# Reading the interface between a minibinder and MCI4

The target is MCI4 from Candida albicans, a subunit of the NADH dehydrogenase [ubiquinone] 1 alpha subcomplex. The site spans several helices and nearby loops, mixing hydrophobic side chains with acidic and other polar groups.

Target sequence: MRFTPILRQIPKLKLSEVLVKAGDGVPTGLAGIYKHPNPRPALVTLYNETLKTLKENFPADSVYRQSTEALTQNRLMIVESEEIVENIENQIGGGLIEEIVIQAADELSLASQLGGLKVWEELEEKPLDDQWVYFGKKI

Starting minibinder, 94 residues long: SEALRRLARWVARDIAKVRSLSEIDAFVDRVLDRYERIKPLSPGKRAYLRSALRRIARAIYSFQKNIPGSDSPEATRKMRSEVVPIIVKFLRAN

Folding the sequences together gives this model.
């Protein structure tokens, strides 16, 4: 397995470069998965973009934001601290590093969709418990 | 949009039955079964929505596991009240 470890800094890929193009992002990520030439830089890009998306589009007290940030920050730490891909795979789980890249891209896509829907703006129908009306519960 | 408001009220009641991550898949399936009364889904569309809803609900329910102070009744109510509008808006858009 190829490593491109830079202890302090991993080169970043452009967002357009994070998925392998042999068939334009295989949705299932199983048979036909292609080796990723730069999986660690791809993951750093995807996780940082996810954190940016959450910060920009979700209130700080959102449960979804807080939980997804915690998971993403932990995974980013693993990718930045582990030079050996197998150690990343074992600590994150989810299969091969190529599958983990696809999963990270899928999570960014979902976070972006939810952010674009403005899911934290008022619903046309009020929440079920009026203790959410406001004030002091949202930061 | 009247049908979606009814769905939101139903989801809010049904989410109260979900106590752990192990119950998320069944909850998502019940939500989609109810949603299909409003909008028929192809098998492929249902599978896509199931995957997305499962990830949303699991992220929210992982909050209690991963974030200090998240096991209070207040945090639990916030968690449950947040998931309903997310699911409904996501289904409406897709």
């Amino acid at each position: 397995m190829r490593f491109t470890p830079i202890l302090r800094q991993i080169p970043k890929l452009k967002l357009s470069e994070v998925l392998v193009k042999a068939g334009d992002g295989v949705p299932t990520g199983l048979a036909g998965i292609y080796k990723h030439p730069n999986p660690r830089p791809a993951l750093v890009t995807l996780y940082n973009e996810t954190l940016k998306t959450l910060k920009e589009n979700f209130p700080a007290d959102s449960v979804y934001r807080q939980s997804t940030e915690a998971l993403t920050q932990n995974r980013l730490m693993i990718v930045e601290s582990e030079e050996i891909v197998e150690n990343i795979e074992n600590q994150i789980g989810g299969g091969l590093i190529e599958e983990i890249v696809i999963q990270a891209a899928d999570e960014l896509s979902l976070a972006s969709q939810l952010g674009g829907l403005k899911v934290w703006e008022e619903l046309e129908e009020k929440p079920l418990d009026d203790q959410w009306v406001y004030f002091g519960k949202k930061i | 949009s009247e049908a979606l408001r009814r769905l939101a009220r139903w989801v809010a009641r049904d989410i109260a039955k979900v106590r752990s991550l192990s119950e998320i898949d069944a909850f998502v399936d019940r939500v989609l079964d109810r949603y299909e009364r409003i909008k028929p889904l192809s098998p492929g569309k249902r599978a896509y929505l199931r995957s997305a809803l499962r990830r949303i609900a699991r992220a929210i329910y992982s909050f209690q596991k991963n974030i200090p102070g998240s096991d209070s009744p207040e945090a639990t109510r916030k968690m449950r009240s947040e998931v309903v509008p997310i699911i409904v808006k996501f289904l409406r858009a897709n």

All structures and outcomes here are computed predictions, untested by experiment. The binder initially meets the target through its third and fourth helices. Each design is made from the running best, which at first is the starting sequence.

## Helix 4 and its surroundings

Binder Lys89 hydrogen-bonds to the backbone of target Lys118 and Glu121 and rests against Val119 and Leu123. Does K89W leave predicted binding better or worse than the running best?

Far worse. Tryptophan keeps the hydrophobic contacts, but the hydrogen bonds disappear and the binder shifts. Its bulky, rigid ring probably fits poorly where a flexible chain lay.

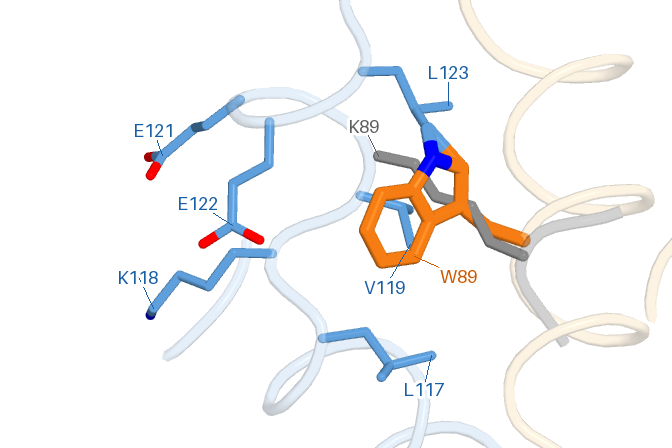
K89W, with the old side chain gray, the new one orange and target residues blue, including Lys118, Val119, Glu121 and Leu123. Each close-up shows one of several predicted models, with close polar atoms joined by dashes; the text goes by what most predictions agree on, which may be fewer bonds.

Binder Ala12 has no steady contact, Pro85 touches target Leu123, and binder Glu82 hydrogen-bonds to target Ser62 and the backbone of Val63 and Tyr64. Would you agree that A12Y+E82Y+P85F improves predicted binding?

It comes out about equal. Tyr12 reaches target Leu123 and Glu125 through Pro127, and Phe85 covers target Glu121 through Leu123, while Tyr82 loses glutamate's hydrogen bonds. Gains and losses may cancel.

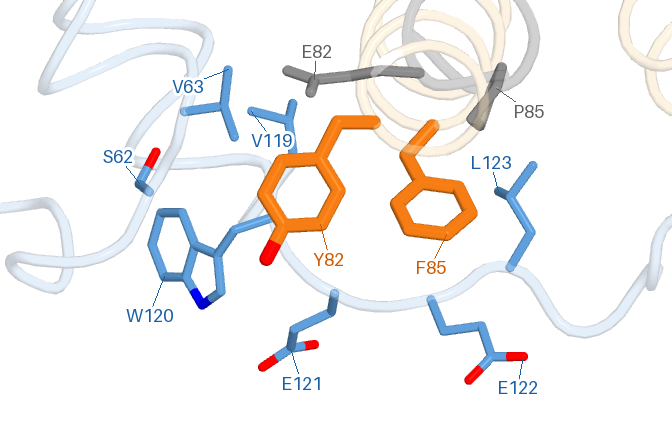
E82Y+P85F beside target Ser62, Val63, Trp120 and Leu123.

Binder Asn66 has no steady partner, while Ser81 touches target Trp132 and Ala93 touches target Leu117. How does predicted binding shift, if at all, with N66Y+S81K+A93D?

Probably downward. Tyr66 reaches target Ala70 and Leu71, and the other two positions keep their partners. Placing charges against hydrophobic groups could be costly, though no mutation is isolated here.

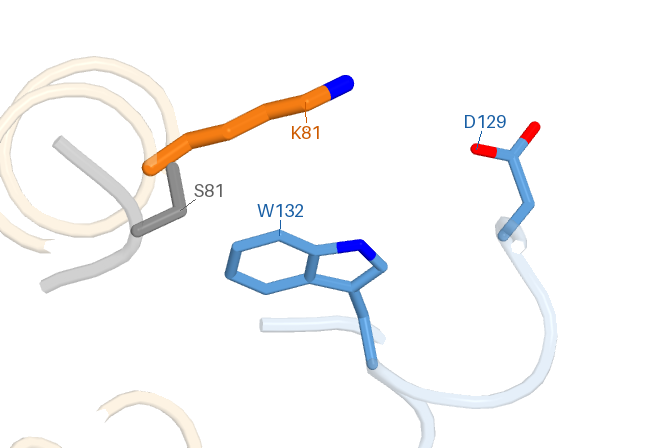
S81K near target Asp129 and Trp132.

Return to binder Pro85, which lies against target Leu123. Is modelled binding tighter or looser after P85N?

Neither, really. Asparagine hydrogen-bonds to the backbone of target Val119 and touches Glu122 and Leu123. The binder also moves and loses some packing elsewhere, perhaps offsetting the new bond.

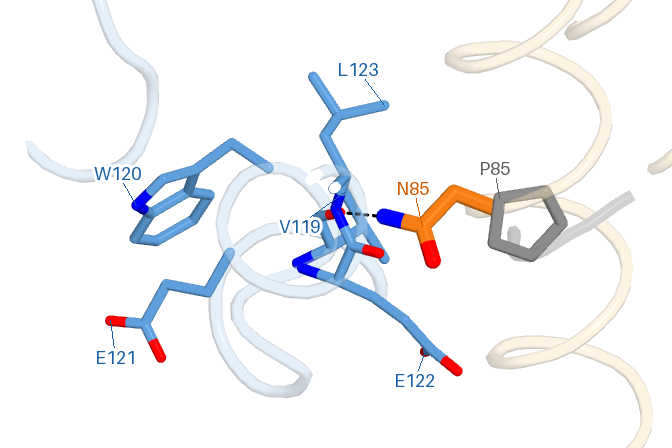
P85N with target Val119, Glu122 and Leu123.

## The edges of the interface

In helix 1, binder Arg9 only grazes target Leu128. Would R9H be expected to bind better or worse than the running best?

About the same. Histidine settles against that leucine, but binder Lys78 loses its salt bridge to target Asp61. The shifted binder seems to trade one set of contacts for another.

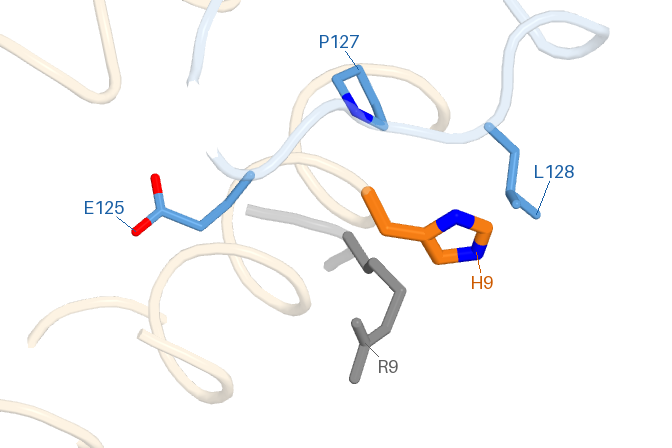
R9H near target Glu125, Pro127 and Leu128.

Binder Gln64, in helix 3, makes no lasting target contact. Is predicted binding preserved, improved or reduced following Q64M?

Slightly improved, and this design becomes the running best. Methionine reaches target Val63, plausibly because its flexible, nonpolar chain suits valine better than an amide does. Neighboring contacts also rearrange, so the gain may not be purely local.

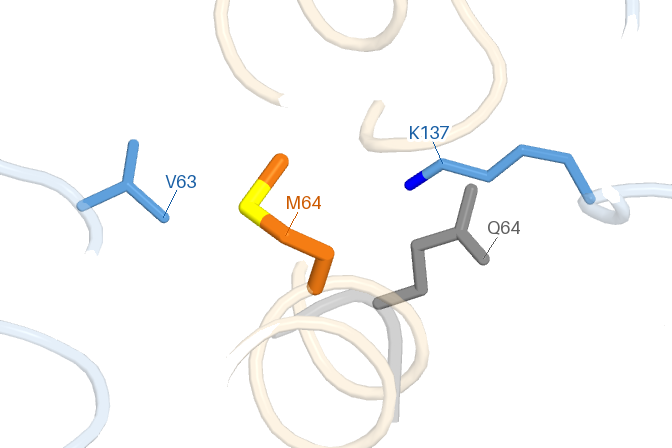
Q64M with target Val63 and Lys137, the old binder overlaid on the new pose.

Binder Ser70 sits in a loop without a steady target partner. Does S70A make computed binding better or worse?

It looks about equal. Alanine finds no partner either, suggesting that the hydroxyl adds little to the interface.

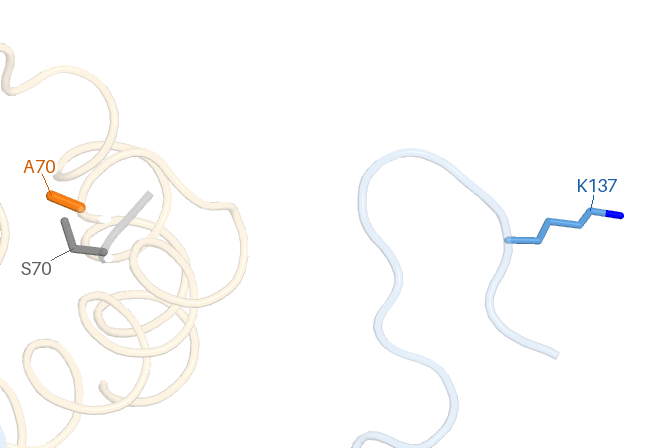
S70A with target Lys137.

## Across the faces of helices 3 and 4

Binder Ser81 rests against target Trp132. Suppose someone claims that S81A gives a better predicted binder. Do you agree?

The prediction is slightly worse. Alanine loses the tryptophan contact and the binder shifts, which may account for the small cost.

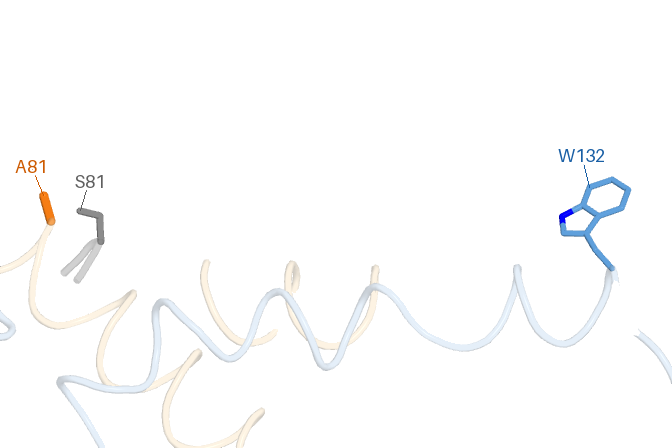
S81A beside target Trp132.

Binder Ile60 touches target Val63 and Tyr64. Binder Thr76 brushes target Phe135, while binder Arg80 packs against that residue and hydrogen-bonds to its backbone. Which way, if any, does I60T+T76F+R80V move predicted binding?

Downward. Thr60 keeps only target Val63, Phe76 meets target Tyr134 and Ile139, and Val80 touches target Trp132 with no hydrogen bond. Reduced packing at position 60 or the lost bond could be responsible, but their effects cannot be separated.

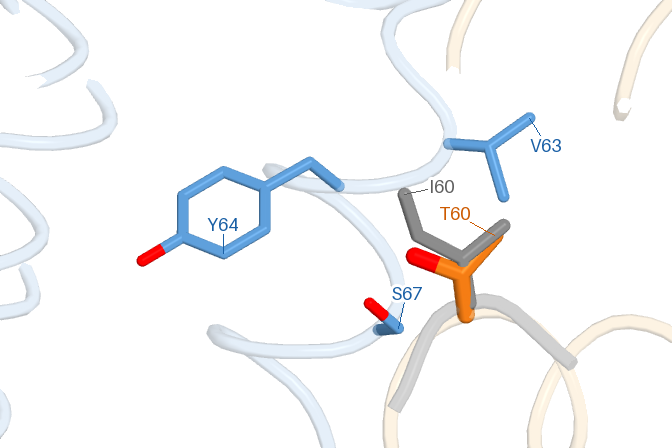
I60T with target Val63, Tyr64 and Ser67.

In the running best, binder Ala59 lightly touches target Ser67. Should we expect tighter or looser binding after A59L?

Looser, by the prediction. Leucine contacts target Ser67 and Thr68, but other helix 3 contacts vanish, including binder Tyr48's hydrogen bond to target Gln113. The larger side chain probably wedges the helix out of place.

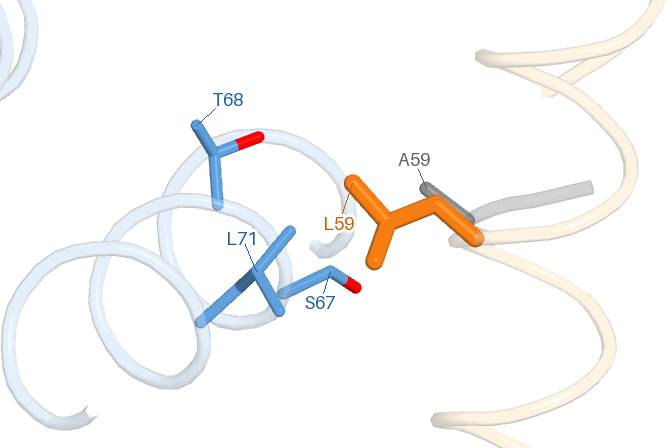
A59L beside target Ser67, Thr68 and Leu71.

Binder Ser81 touches target Trp132, Pro85 touches target Leu123, and Lys89 bonds to the target backbone at Lys118 and Glu121. Would S81A+P85A+K89R bind better or worse in the prediction?

Better, and all three mutations join Q64M in the running best. Arg89 hydrogen-bonds to the backbone of target Leu117, Lys118, Glu121 and Glu122 and forms a salt bridge with Glu121. Ala85 keeps its leucine contact, while Ala81 has no steady partner. Since S81A alone is slightly unfavorable, arginine's broad hydrogen-bonding group or alanine's better fit than proline within a helix may supply the gain. Neither is tested alone.

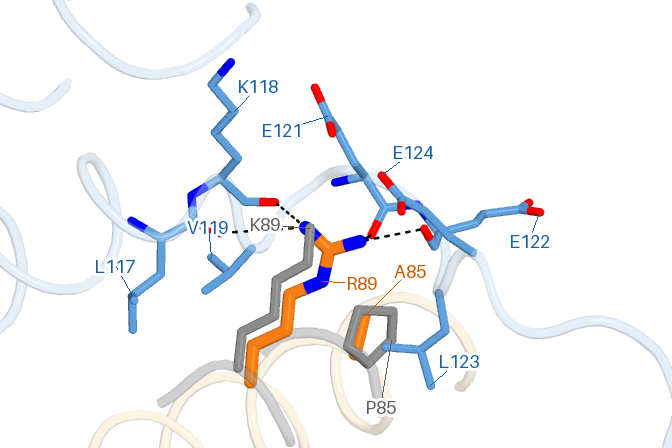
P85A+K89R with target Leu117, Lys118, Glu121, Glu122 and Leu123.

Alongside that arginine network, binder Phe90 contacts target Leu110, Gln113 and Leu114, and binder Asn94 grazes target Gln113. Does R89A+F90L+N94Q preserve, improve or reduce predicted binding?

It preserves it, and the running best stands. Ala89 loses the network, Leu90 touches target Gln113, Leu114 and Leu117, and binder Gln94 has no steady contact. New salt bridges from helix 1 to target Glu124 and Glu125 may compensate, so the arginine appears dispensable in this setting.

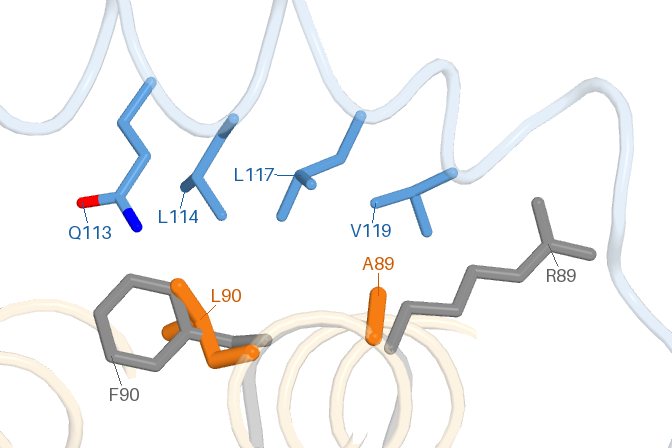
R89A+F90L with target Gln113, Leu114, Leu117 and Val119, the old binder overlaid on the new pose.

## Helix 1 and the rim

Binder Leu4 has no regular contact with the target. Does L4R leave predicted binding better or worse?

Neither. Arginine also finds no partner, and although helix 1 contacts rearrange, this position probably lies too far away to matter much.

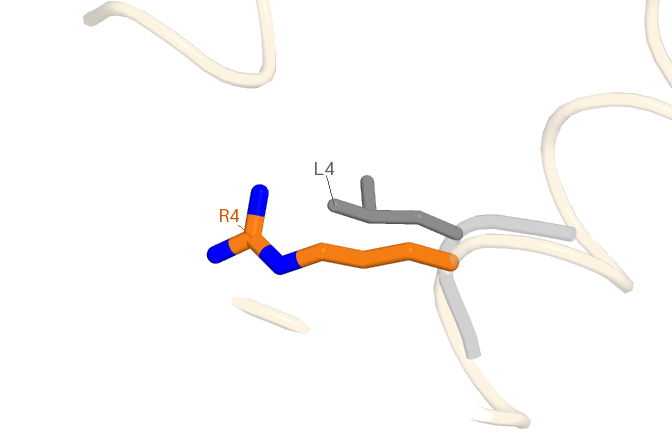
L4R with the old binder overlaid on the new pose and no target residue close enough to draw.

Binder Leu7 and Asp14 lack steady partners, while Met64 rests on target Val63. Would you accept the claim that L7F+D14E+M64Q is a better predicted binder?

It is about equal, so Met64 stays. Neither new helix 1 residue engages the target, and Gln64 only skims the valine. This fits the idea that methionine's advantage is small and depends on context.

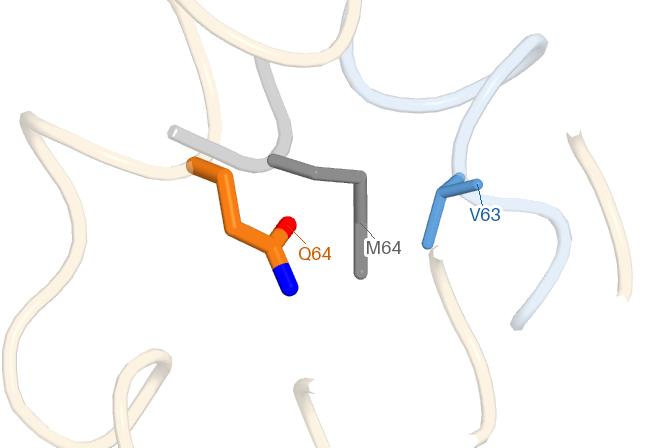
M64Q beside target Val63.

## The central helices and their neighbors

Binder Arg55 forms a salt bridge with target Glu107. How does computed binding change, if at all, with R55Y?

It falls. Tyrosine lies against target Glu107 and Leu110 but cannot pair charges. Losing a positive group beside this acidic patch is the likely cost.

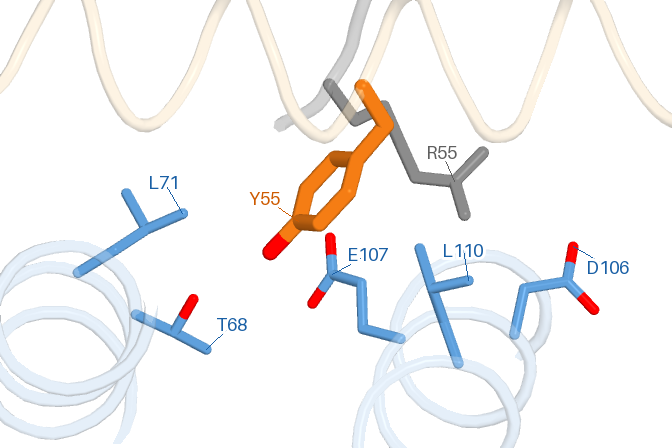
R55Y with target Asp106, Glu107 and Leu110.

Binder Ile60 sits against target Val63 and Tyr64. Is predicted binding tighter or looser after I60H?

Tighter, and the mutation enters the running best. Histidine keeps the same partners, so its own contacts do not explain the gain. As the binder shifts, its Arg55 gains contact with target Leu110 and a hydrogen bond to the backbone of Asp106, and binder Ala59 meets target Tyr64. The flat ring may seat helix 3 better while retaining the reach that threonine lacks.

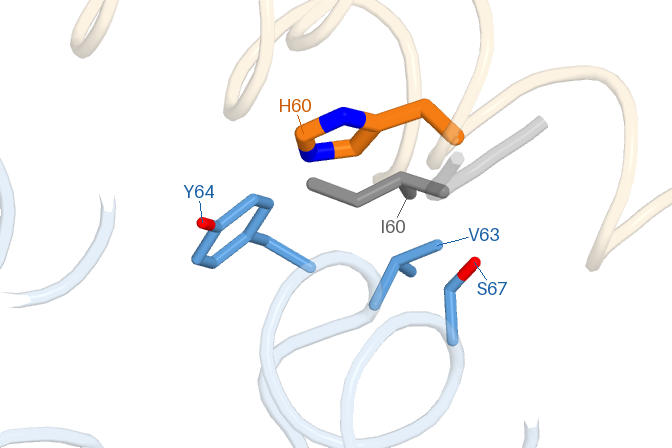
I60H with target Val63, Tyr64 and Ser67.

Binder Val84 makes only glancing contact with target Ile139. Would you expect V84I to bind better or worse than the running best?

It is predicted to bind worse. Isoleucine just brushes target Leu123, and helix 3 loses contacts with target Val63 and Tyr64. Even this small addition of bulk may tilt the binder.

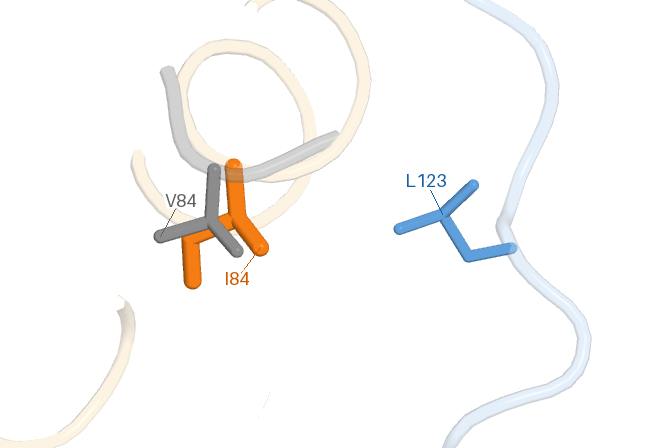
V84I near target Leu123, the old binder overlaid on the new pose.

Binder Ile15 has no steady partner, and Ile56 touches target Leu110 and Leu114. Binder Arg89 now lies against target Val119 and pairs with Glu122. Is predicted binding preserved, improved or reduced by I15M+I56V+R89V?

Greatly reduced. Met15 remains unengaged, Val56 loses target Leu114, and Val89 touches target Leu117 and Val119 without a salt bridge. Binder Phe90 loses target Leu114 too. Because an earlier design tolerates alanine at 89, lost charge is an incomplete explanation. Thinner packing and valine's poor fit in helices may contribute.

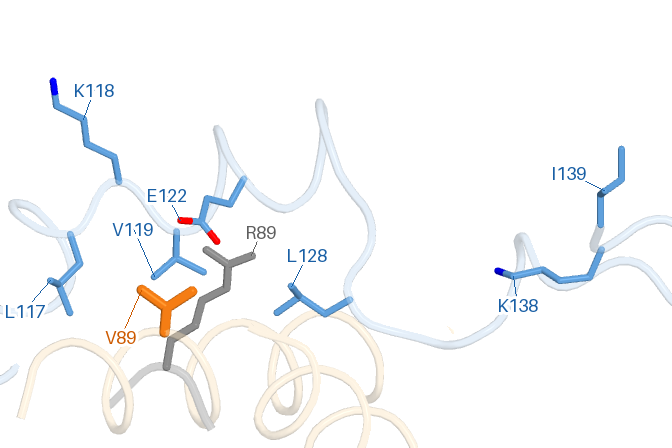
R89V with target Leu117, Val119 and Glu122.

## The whole interface

The best design overall carries I60H+Q64M+S81A+P85A+K89R. It is predicted to bind far better than the start, with a confidently modelled interface.

Final sequence: SEALRRLARWVARDIAKVRSLSEIDAFVDRVLDRYERIKPLSPGKRAYLRSALRRIARAHYSFMKNIPGSDSPEATRKMRAEVVAIIVRFLRAN

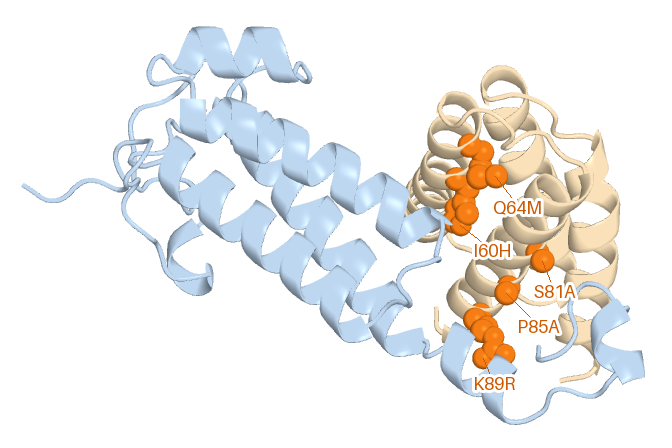
The final complex, with the target pale blue, the binder pale orange and side chains that differ from the start as orange spheres.

The predictions favor a binder that covers two hydrophobic patches. Around target Val63 and Tyr64, they favor a small binder residue at 59, histidine at 60 and, mildly, methionine at 64, supported by binder Phe63 and Met79. The patch formed by target Leu110, Leu114 and Trp120 takes hydrophobic side chains at binder positions 56, 86 and 90.

Polar contacts border these patches. Arginine is favored over tyrosine at binder position 55, near target Asp106 and Glu107. Arginine at 89, introduced with alanines at 81 and 85, suits the target's acidic stretch at Glu121 and Glu122. Binder Tyr48 and Glu82 supply hydrogen bonds, although Glu82 and Arg89 can each be replaced without predicted loss in certain combinations.

The predictions argue against extra bulk at binder positions 59 and 84, tryptophan at 89 and, less certainly, shorter side chains at 56 and 60. They favor side chains that let both helices stay seated, since a new local contact can come at the price of others across the interface.